Q: The target is the archaeal nitrogen regulatory protein P-II: MKKIEAIIRETKFQEVKTKLTKLGIRGLTAYEVRGRGEQVGLLREGGNTDDYMSDDLVPKMKLEIVCIEEEVNKITSSIVANAYTGNSGDGKIFIYDVKDVIKISTGKNASQT

The starting binder is: QNIVIDLDDPEFRKRMKELIDKLAKKAKDEEEFKEIKEAVFLLFIQGEFDEAEALVKGYIKNQ

Co-folded model of the target and the binder:
């Protein structure tokens, strides 16, 4: 089992969500976060260029998906393709190992198949 | 094992932008562009950069 965590532009969320729905991805959790990435305008320097240094966090969407390993490449490529602008601040995807998943309604884990 | 796909990595951005811009110039319509773009990104995230370049070159040659 893998967990996909994606941090994407808020403005790209609907397009990514629509694509993931078409792929049949049901276990999508999404929420707004605030982040500061390697965006243009985060400059540290003396003079007037320090006025471009924003220490403000900007709104982003965080997506969380738990899936089987065989789904990872399709899900991540779909997220990237639909979140991509080519500009700094497009975001990142983190992929984690998930040791187990327990369904609360049944108490069964992924190994009980 | 944690894996990071960083869209702001300079090498990734440069290679991806080169291919996507070429593709955008030659694509017949928006849906064709989206389909091929997703195939390119699938190859990229797997580290198959030569295959991604070949896919785009093959598409351009057939236009």
């Amino acid at each position: 089992m893998k967990k996909i965590e994606a941090i994407i532009r808020e403005t790209k969320f609907q397009e990514v969500k629509t694509k993931l729905t078409k792929l049949g991805i049901r276990g999508l959790t999404a929420y707004e976060v605030r982040g500061r990435g390697e965006q243009v305008g985060l400059l540290r320097e003396g003079g007037n260029t320090d006025d471009y240094m924003s220490d403000d966090l900007v709104p982003k969407m965080k997506l969380e998906i738990v899936c089987i390993e065989e789904e990872v490449n399709k899900i991540t490529s779909s997220i990237v393709a639909n979140a991509y602008t080519g500009n700094s601040g497009d975001g990142k995807i983190f992929i984690y190992d998930v040791k187990d998943v327990i369904k609360i309604s049944t108490g069964k884990n992924a190994s009980q198949t | 094992q944690n894996i990071v796909i960083d869209l702001d990595d300079p090498e990734f951005r440069k290679r991806m932008k080169e291919l996507i811009d070429k593709l955008a110039k030659k694509a017949k319509d928006e849906e064709e562009f989206k389909e091929i773009k997703e195939a390119v990104f699938l190859l990229f995230i797997q580290g198959e950069f030569d295959e991604a370049e070949a896919l785009v070159k093959g598409y351009i040659k057939n236009q």

A: All structures and binding outcomes here are computed predictions rather than measurements.

Q: What does Leu7Met do to the binder?

A: Leu7 sits in a loop against the target's Val80, Asp90 and Gly91, with a backbone hydrogen bond to Gly91. Predicted binding is essentially unchanged. Methionine keeps these contacts, so one flexible hydrophobic side chain seems able to stand in for another. The starting design remains the parent, the best design so far, on which each new candidate is built.

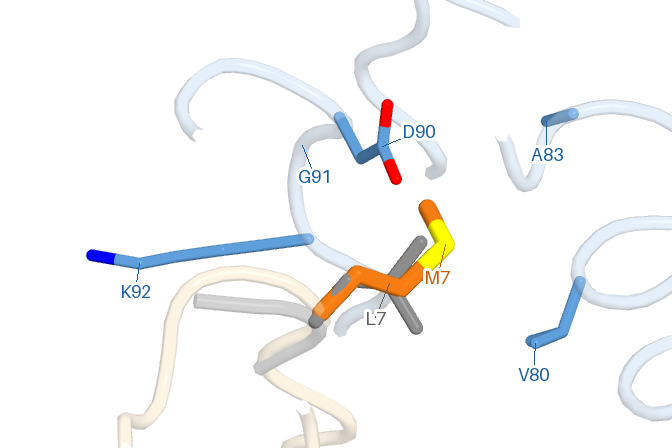
Leu7Met near the target's Val80, Asp90 and Gly91, with the old side chain gray, the new one orange and target residues blue. Each close-up shows one of several predicted models, with close polar atoms joined by dashes; the text follows the consensus of the predictions, so the two can differ.

Q: What about Ile3Tyr, in the binder's strand?

A: Ile3 lies against the target's Ile95, and their backbones are hydrogen bonded. The modelled interface improves. Tyrosine keeps both interactions, while the binder's Ile5 now reaches Ile95 and its Asn2 bonds to the backbone of the target's Asp97. The broad ring may help seat the whole strand. This candidate becomes the parent.

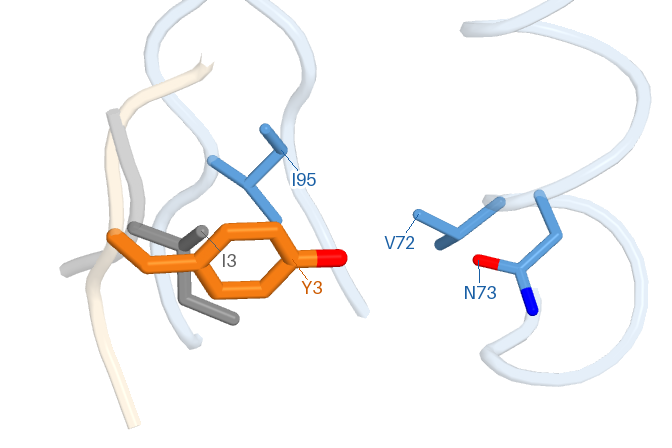
Ile3Tyr beside the target's Val72, Asn73 and Ile95.

Q: How does Leu7Ser + Asp8Thr fare?

A: Leu7 rests on the target's Val80, Asp90 and Gly91, and its loop neighbor Asp8 hydrogen bonds to the target backbone at Gly89 and Asp90. Computed binding goes down sharply, and the binder can no longer be placed reliably. Serine may be too short to fill leucine's space, but either substitution could be responsible.

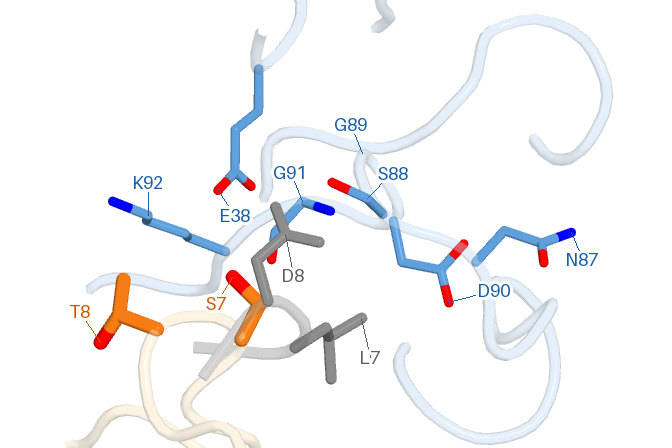
Leu7Ser + Asp8Thr laid onto the parent's pose, near the target's Gly89, Asp90 and Gly91.

Q: And Leu7Ser + Phe41Gln?

A: This pairs the same loop change with one in the binder's second helix, where Phe41 covers the target's Val80, Ala81 and Tyr84. The calculation strongly disfavors it and gives no trustworthy bound arrangement. Both substitutions put polar groups where hydrophobic ones met Val80, a plausible cost, though their shares cannot be separated.

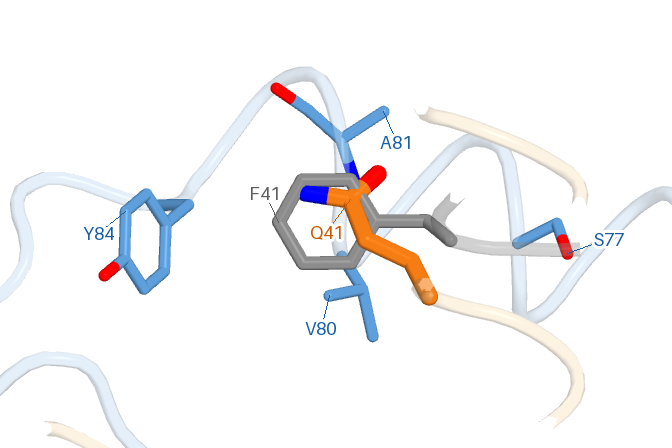
Phe41Gln with the target's Ser77, Val80, Ala81 and Tyr84.

Q: What happens with Met16Phe, in the first helix?

A: Met16 leans on the target's Tyr84. Predicted binding is reduced. Phenylalanine still meets Tyr84, but the binder's Asp8 loses contacts with the target's Gly89 and Asp90, and its Arg13 leaves the target's Ser88. In this parent, the rigid ring may nudge the binder away from that target loop.

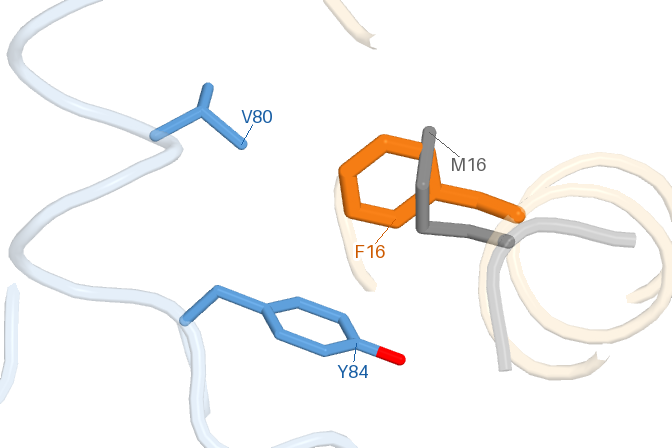
Met16Phe next to the target's Val80 and Tyr84.

Q: What comes of Leu7His + Ile45Tyr?

A: Leu7 occupies the spot by the target's Val80, while Ile45, in the second helix, touches the target's Asn73, Thr76 and Ser77. The modelled interface deteriorates severely, leaving the binder's placement uncertain. Polar rings may fit poorly where aliphatic side chains sat, but neither can be blamed alone. The parent still carries only Ile3Tyr.

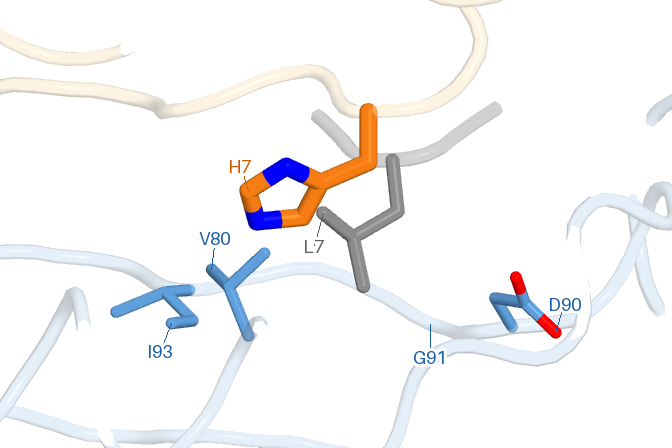
Leu7His among the target's Val80, Asp90, Gly91 and Ile93.

Q: What about Ile20Ala + Lys37Leu?

A: Ile20, in the first helix, touches the target's Tyr84, and Lys37, in the second, hydrogen bonds to the backbone of the target's Ala81. Computed binding goes up. Ala20 still touches Tyr84, and Leu37 lies against both Ala81 and Tyr84. Leucine probably suits this nonpolar patch, and alanine may make room, although neither is tested alone. Both substitutions are carried forward.

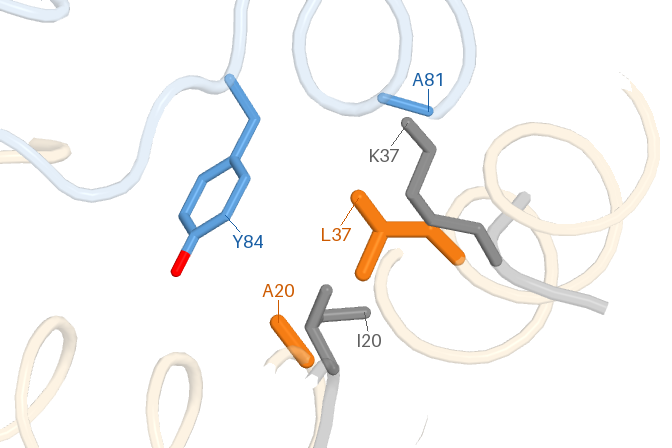
Ile20Ala + Lys37Leu around the target's Ala81 and Tyr84.

Q: How does Ala20Trp compare with that new parent?

A: Ala20 offers only a methyl group to the target's Tyr84. The substitution is disfavored by the calculation. Tryptophan contacts Tyr84, as the binder's Phe12 now does, but Leu37 loses its hold on that ring. The added bulk seems to displace a more useful contact.

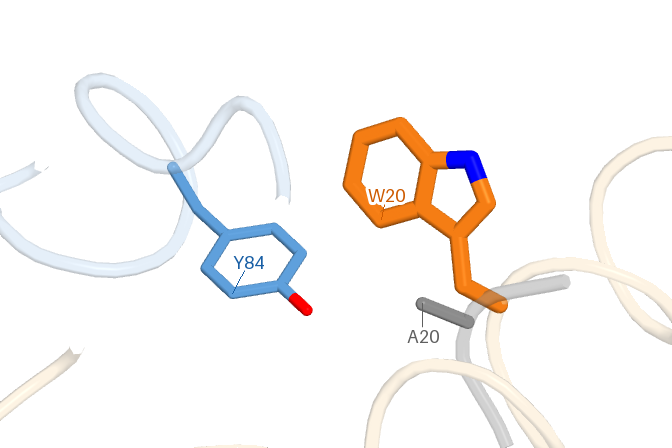
Ala20Trp beside the target's Tyr84.

Q: And Glu38Met + Leu42Glu, both in the second helix?

A: The binder's Glu38 forms salt bridges with the target's Lys19 and Lys74 and a hydrogen bond with Ser78, while Leu42 rests on the target's Asn73 and Ser77. Predicted binding is reduced. Met38 stays against the target helix without those polar bonds, and Glu42 keeps only Ser77. The cost could come from the lost bonds, from putting a charge in leucine's place, or from both.

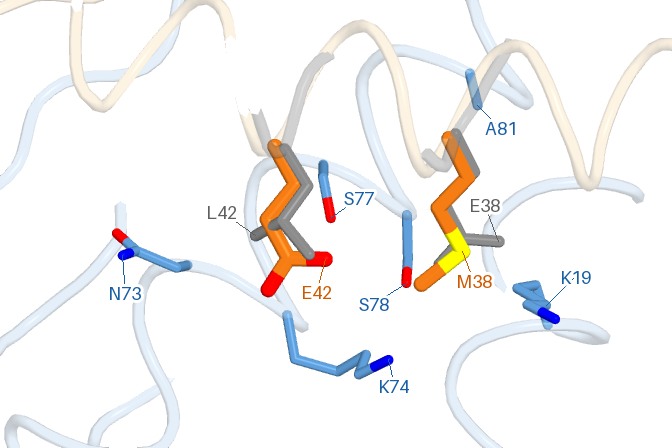
Glu38Met + Leu42Glu facing the target's Lys19, Asn73, Lys74, Ser77 and Ser78.

Q: What does Gln1Ser + Phe41Ala do?

A: Gln1 bonds through its backbone to the target's Asp97, and Phe41 spans the target's Ser77, Val80, Ala81 and Tyr84. The modelled interface improves. Ser1 keeps the backbone bond, and Ala41 touches just Ser77 and Val80. The binder's Ile45 shifts from the target's Asn73 onto Thr76 and Ser77. A small nonpolar residue at 41 may let the helices settle together, though Ser1 could also contribute. This candidate is the new parent.

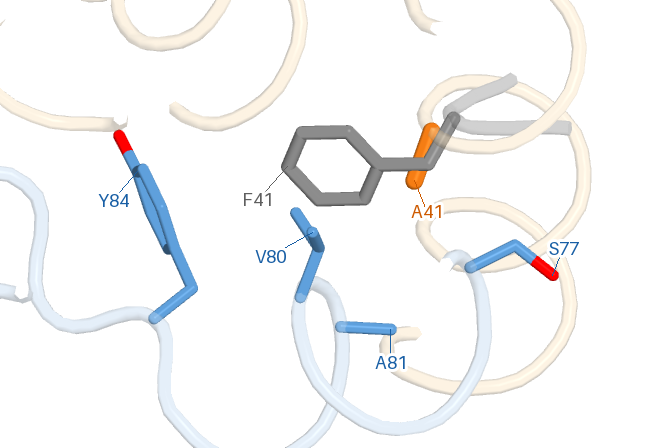
Phe41Ala opposite the target's Ser77, Val80, Ala81 and Tyr84.

Q: What is the effect of Ala20Gln?

A: Ala20 still sits against the target's Tyr84. Computed binding goes down steeply. Glutamine touches Tyr84, and the binder's Phe12, Arg13 and Lys17 gain contacts with it too. However, Leu37 leaves that ring, and the binder's Glu38 loses its salt bridge to the target's Lys74. As with tryptophan, a longer side chain appears to unsettle the second helix.

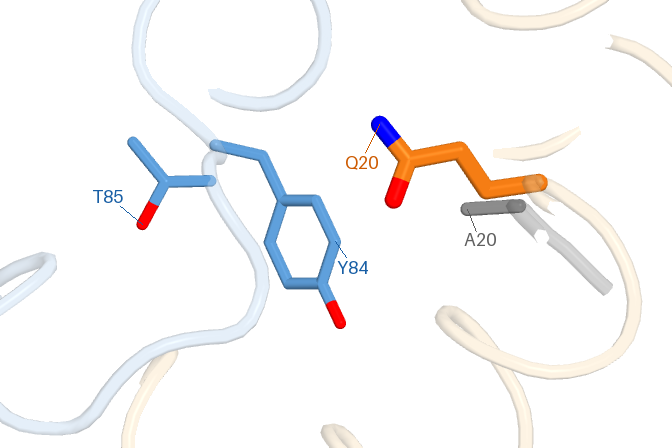
Ala20Gln near the target's Tyr84 and Thr85.

Q: How about Leu37Asn + Leu42Val?

A: Leu37 covers the target's Ala81 and Tyr84, and Leu42 meets its Asn73 and Ser77. Predicted binding is greatly reduced. Asn37 only grazes Ala81, Val42 no longer reaches Asn73, and the binder's Ala20 parts from Tyr84. Shortening both leucines, and making one polar, probably strips hydrophobic cover from the target helix.

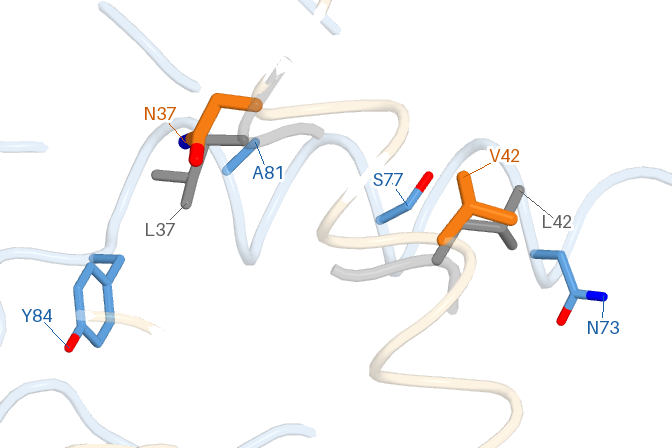
Leu37Asn + Leu42Val along the target's Asn73, Ser77, Ala81 and Tyr84.

Q: What does the charge reversal Glu30Arg do?

A: Glu30, in the second helix, lies near the target's Glu15, another negative charge. Computed binding stays about level. Arginine forms a salt bridge with Glu15 but also approaches the target's Lys12, so attraction and repulsion may offset each other. The parent keeps Glu30.

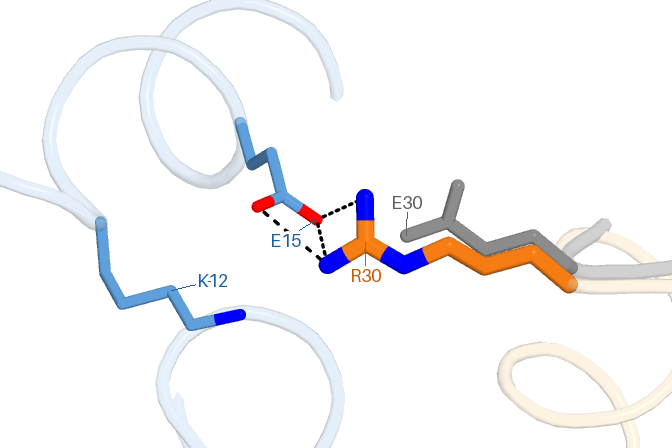
Glu30Arg with the target's Lys12 and Glu15.

Q: And Asn2Glu, just before the strand?

A: Asn2 touches the target's Tyr96 and hydrogen bonds to the backbone of its Asp97. The calculation shows no real preference. Glutamate preserves both interactions and adds contact with Asp97, a gain that their like charges may cancel. Asn2 stays.

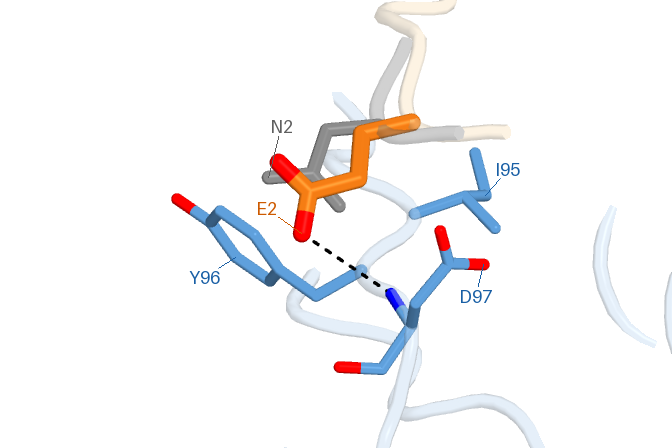
Asn2Glu alongside the target's Ile95, Tyr96 and Asp97.

Q: What happens with Glu38Ser?

A: The binder's Glu38 pairs with the target's Lys19 and Lys74 and lies over Ser77, Ser78 and Ala81. Predicted binding is about unchanged, so the parent stands. Serine loses both salt bridges and only brushes the helix. Such bridges may yield little net benefit because water competes for the charges. This hints that the earlier Glu38Met + Leu42Glu result owes more to Glu42, without proving it.

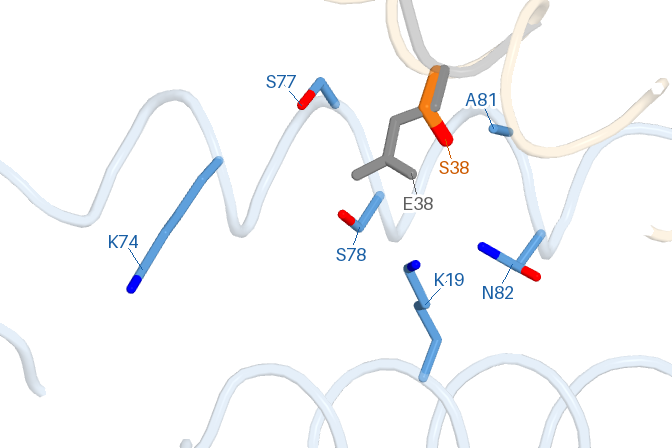
Glu38Ser facing the target's Lys19, Lys74, Ser77 and Ser78.

Q: How does Ile5Val + Asp6Ala fare in the strand?

A: Ile5 nestles among the target's Thr76, Ile93 and Ile95, and Asp6 makes a salt bridge with the target's Lys92. The modelled interface deteriorates. Val5 keeps Thr76 and the backbone bond to Ile93 but loses side-chain contact with both isoleucines. Ala6 touches Lys92 without pairing charges. Either loss could matter, and backbone pairing alone seems not to make up for them.

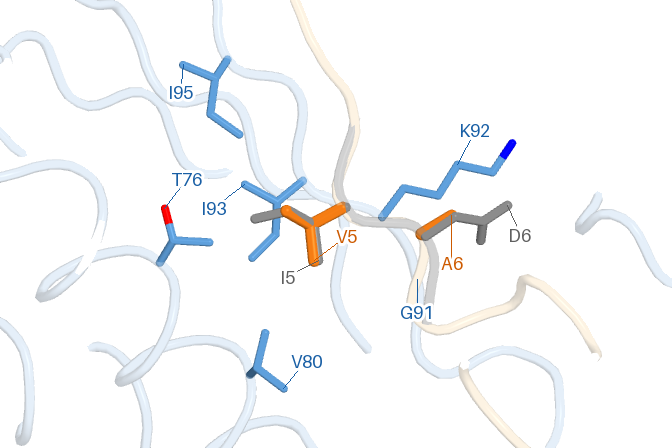
Ile5Val + Asp6Ala against the target's Thr76, Lys92, Ile93 and Ile95.

Q: What about Leu7Met + Met16Phe together?

A: Leu7 contacts the target's Val80, Asp90 and Gly91, and Met16 contacts its Tyr84. Computed binding holds roughly steady, and the pair is not kept. Met7 retains leucine's contacts, while Phe16 reaches Val80 as well as Tyr84. Met16Phe is disfavored in the earlier parent, so the alanines now at 20 and 41 may give the ring room, though Met7 could also play a part.

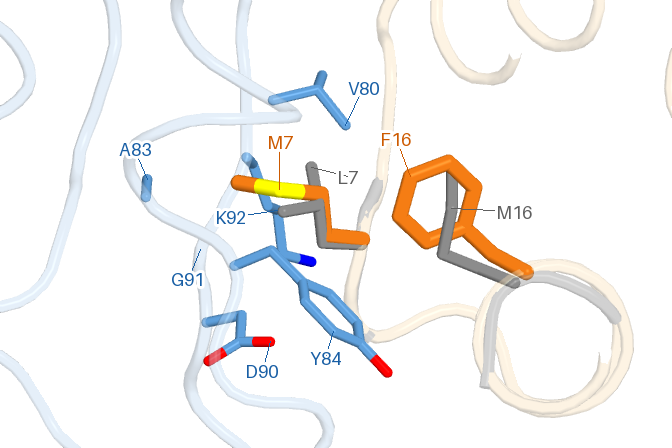
Leu7Met + Met16Phe near the target's Val80, Tyr84, Asp90 and Gly91.

Q: And Leu7Gln + Glu38Lys?

A: Leu7 has those same loop contacts, and the binder's Glu38 bridges to the target's Lys19 and Lys74. Predicted binding is practically unchanged, leaving the parent in place. Gln7 still lies on the target's Val80, keeps the Gly91 backbone bond and adds a hydrogen bond to Asp90's backbone. Lys38 touches the target's Ser77 and Ser78 with no salt bridges. Length and flexibility may matter more than strict hydrophobicity at position 7.

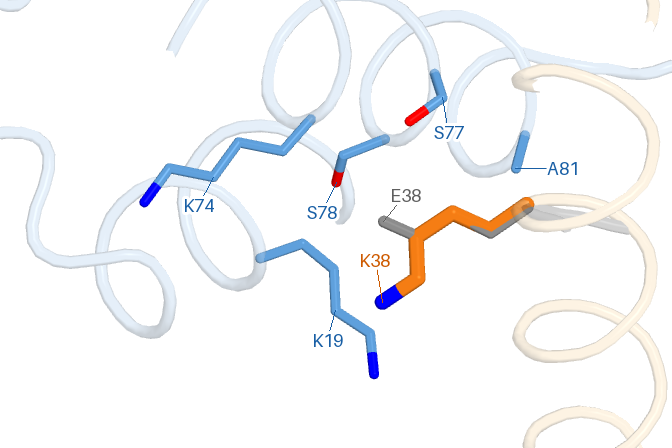
Glu38Lys with the target's Lys19, Lys74, Ser77 and Ser78.

Q: Which design is best overall?

A: It carries Gln1Ser + Ile3Tyr + Ile20Ala + Lys37Leu + Phe41Ala. Its predicted binding is much improved over the start, and its interface is modelled with confidence. Its sequence is: SNYVIDLDDPEFRKRMKELADKLAKKAKDEEEFKEILEAVALLFIQGEFDEAEALVKGYIKNQ

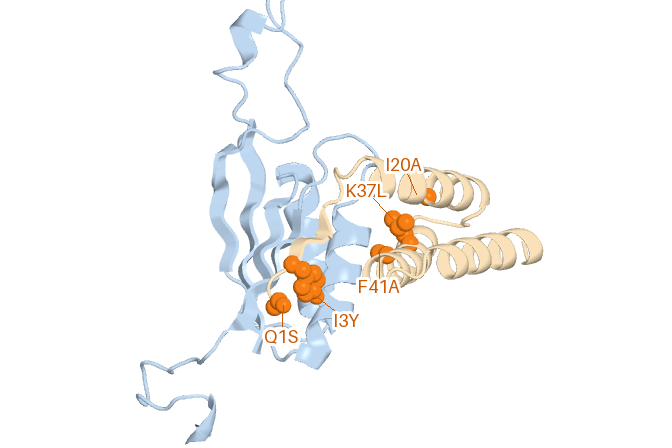
The whole final complex, with the target pale blue, the binder pale orange and side chains that differ from the start as orange spheres.

Q: What does this target want from a binder?

A: The predictions favor a strand and adjoining loop that pair with the target backbone at Gly91, Ile93 and Ile95. On the binder, that means tyrosine at 3, the Ile5 and Asp6 pair, and a flexible side chain of about leucine's size at 7. Against the target's helix and Tyr84, they favor compact nonpolar packing: leucine at 37 and alanine at 20 and 41, with Met16, Leu42 and Ile45 retained. Several of these preferences rest on paired substitutions.

The predictions disfavor tryptophan or glutamine at binder position 20, as well as combinations that put serine or histidine at 7, trim the strand's side chains at 5 and 6, or make 37 or 42 polar. Charge changes at binder positions 2, 30 and 38 can leave computed binding about the same, so fit along the strand and around the target's Val80 and Tyr84 appears to deserve attention first.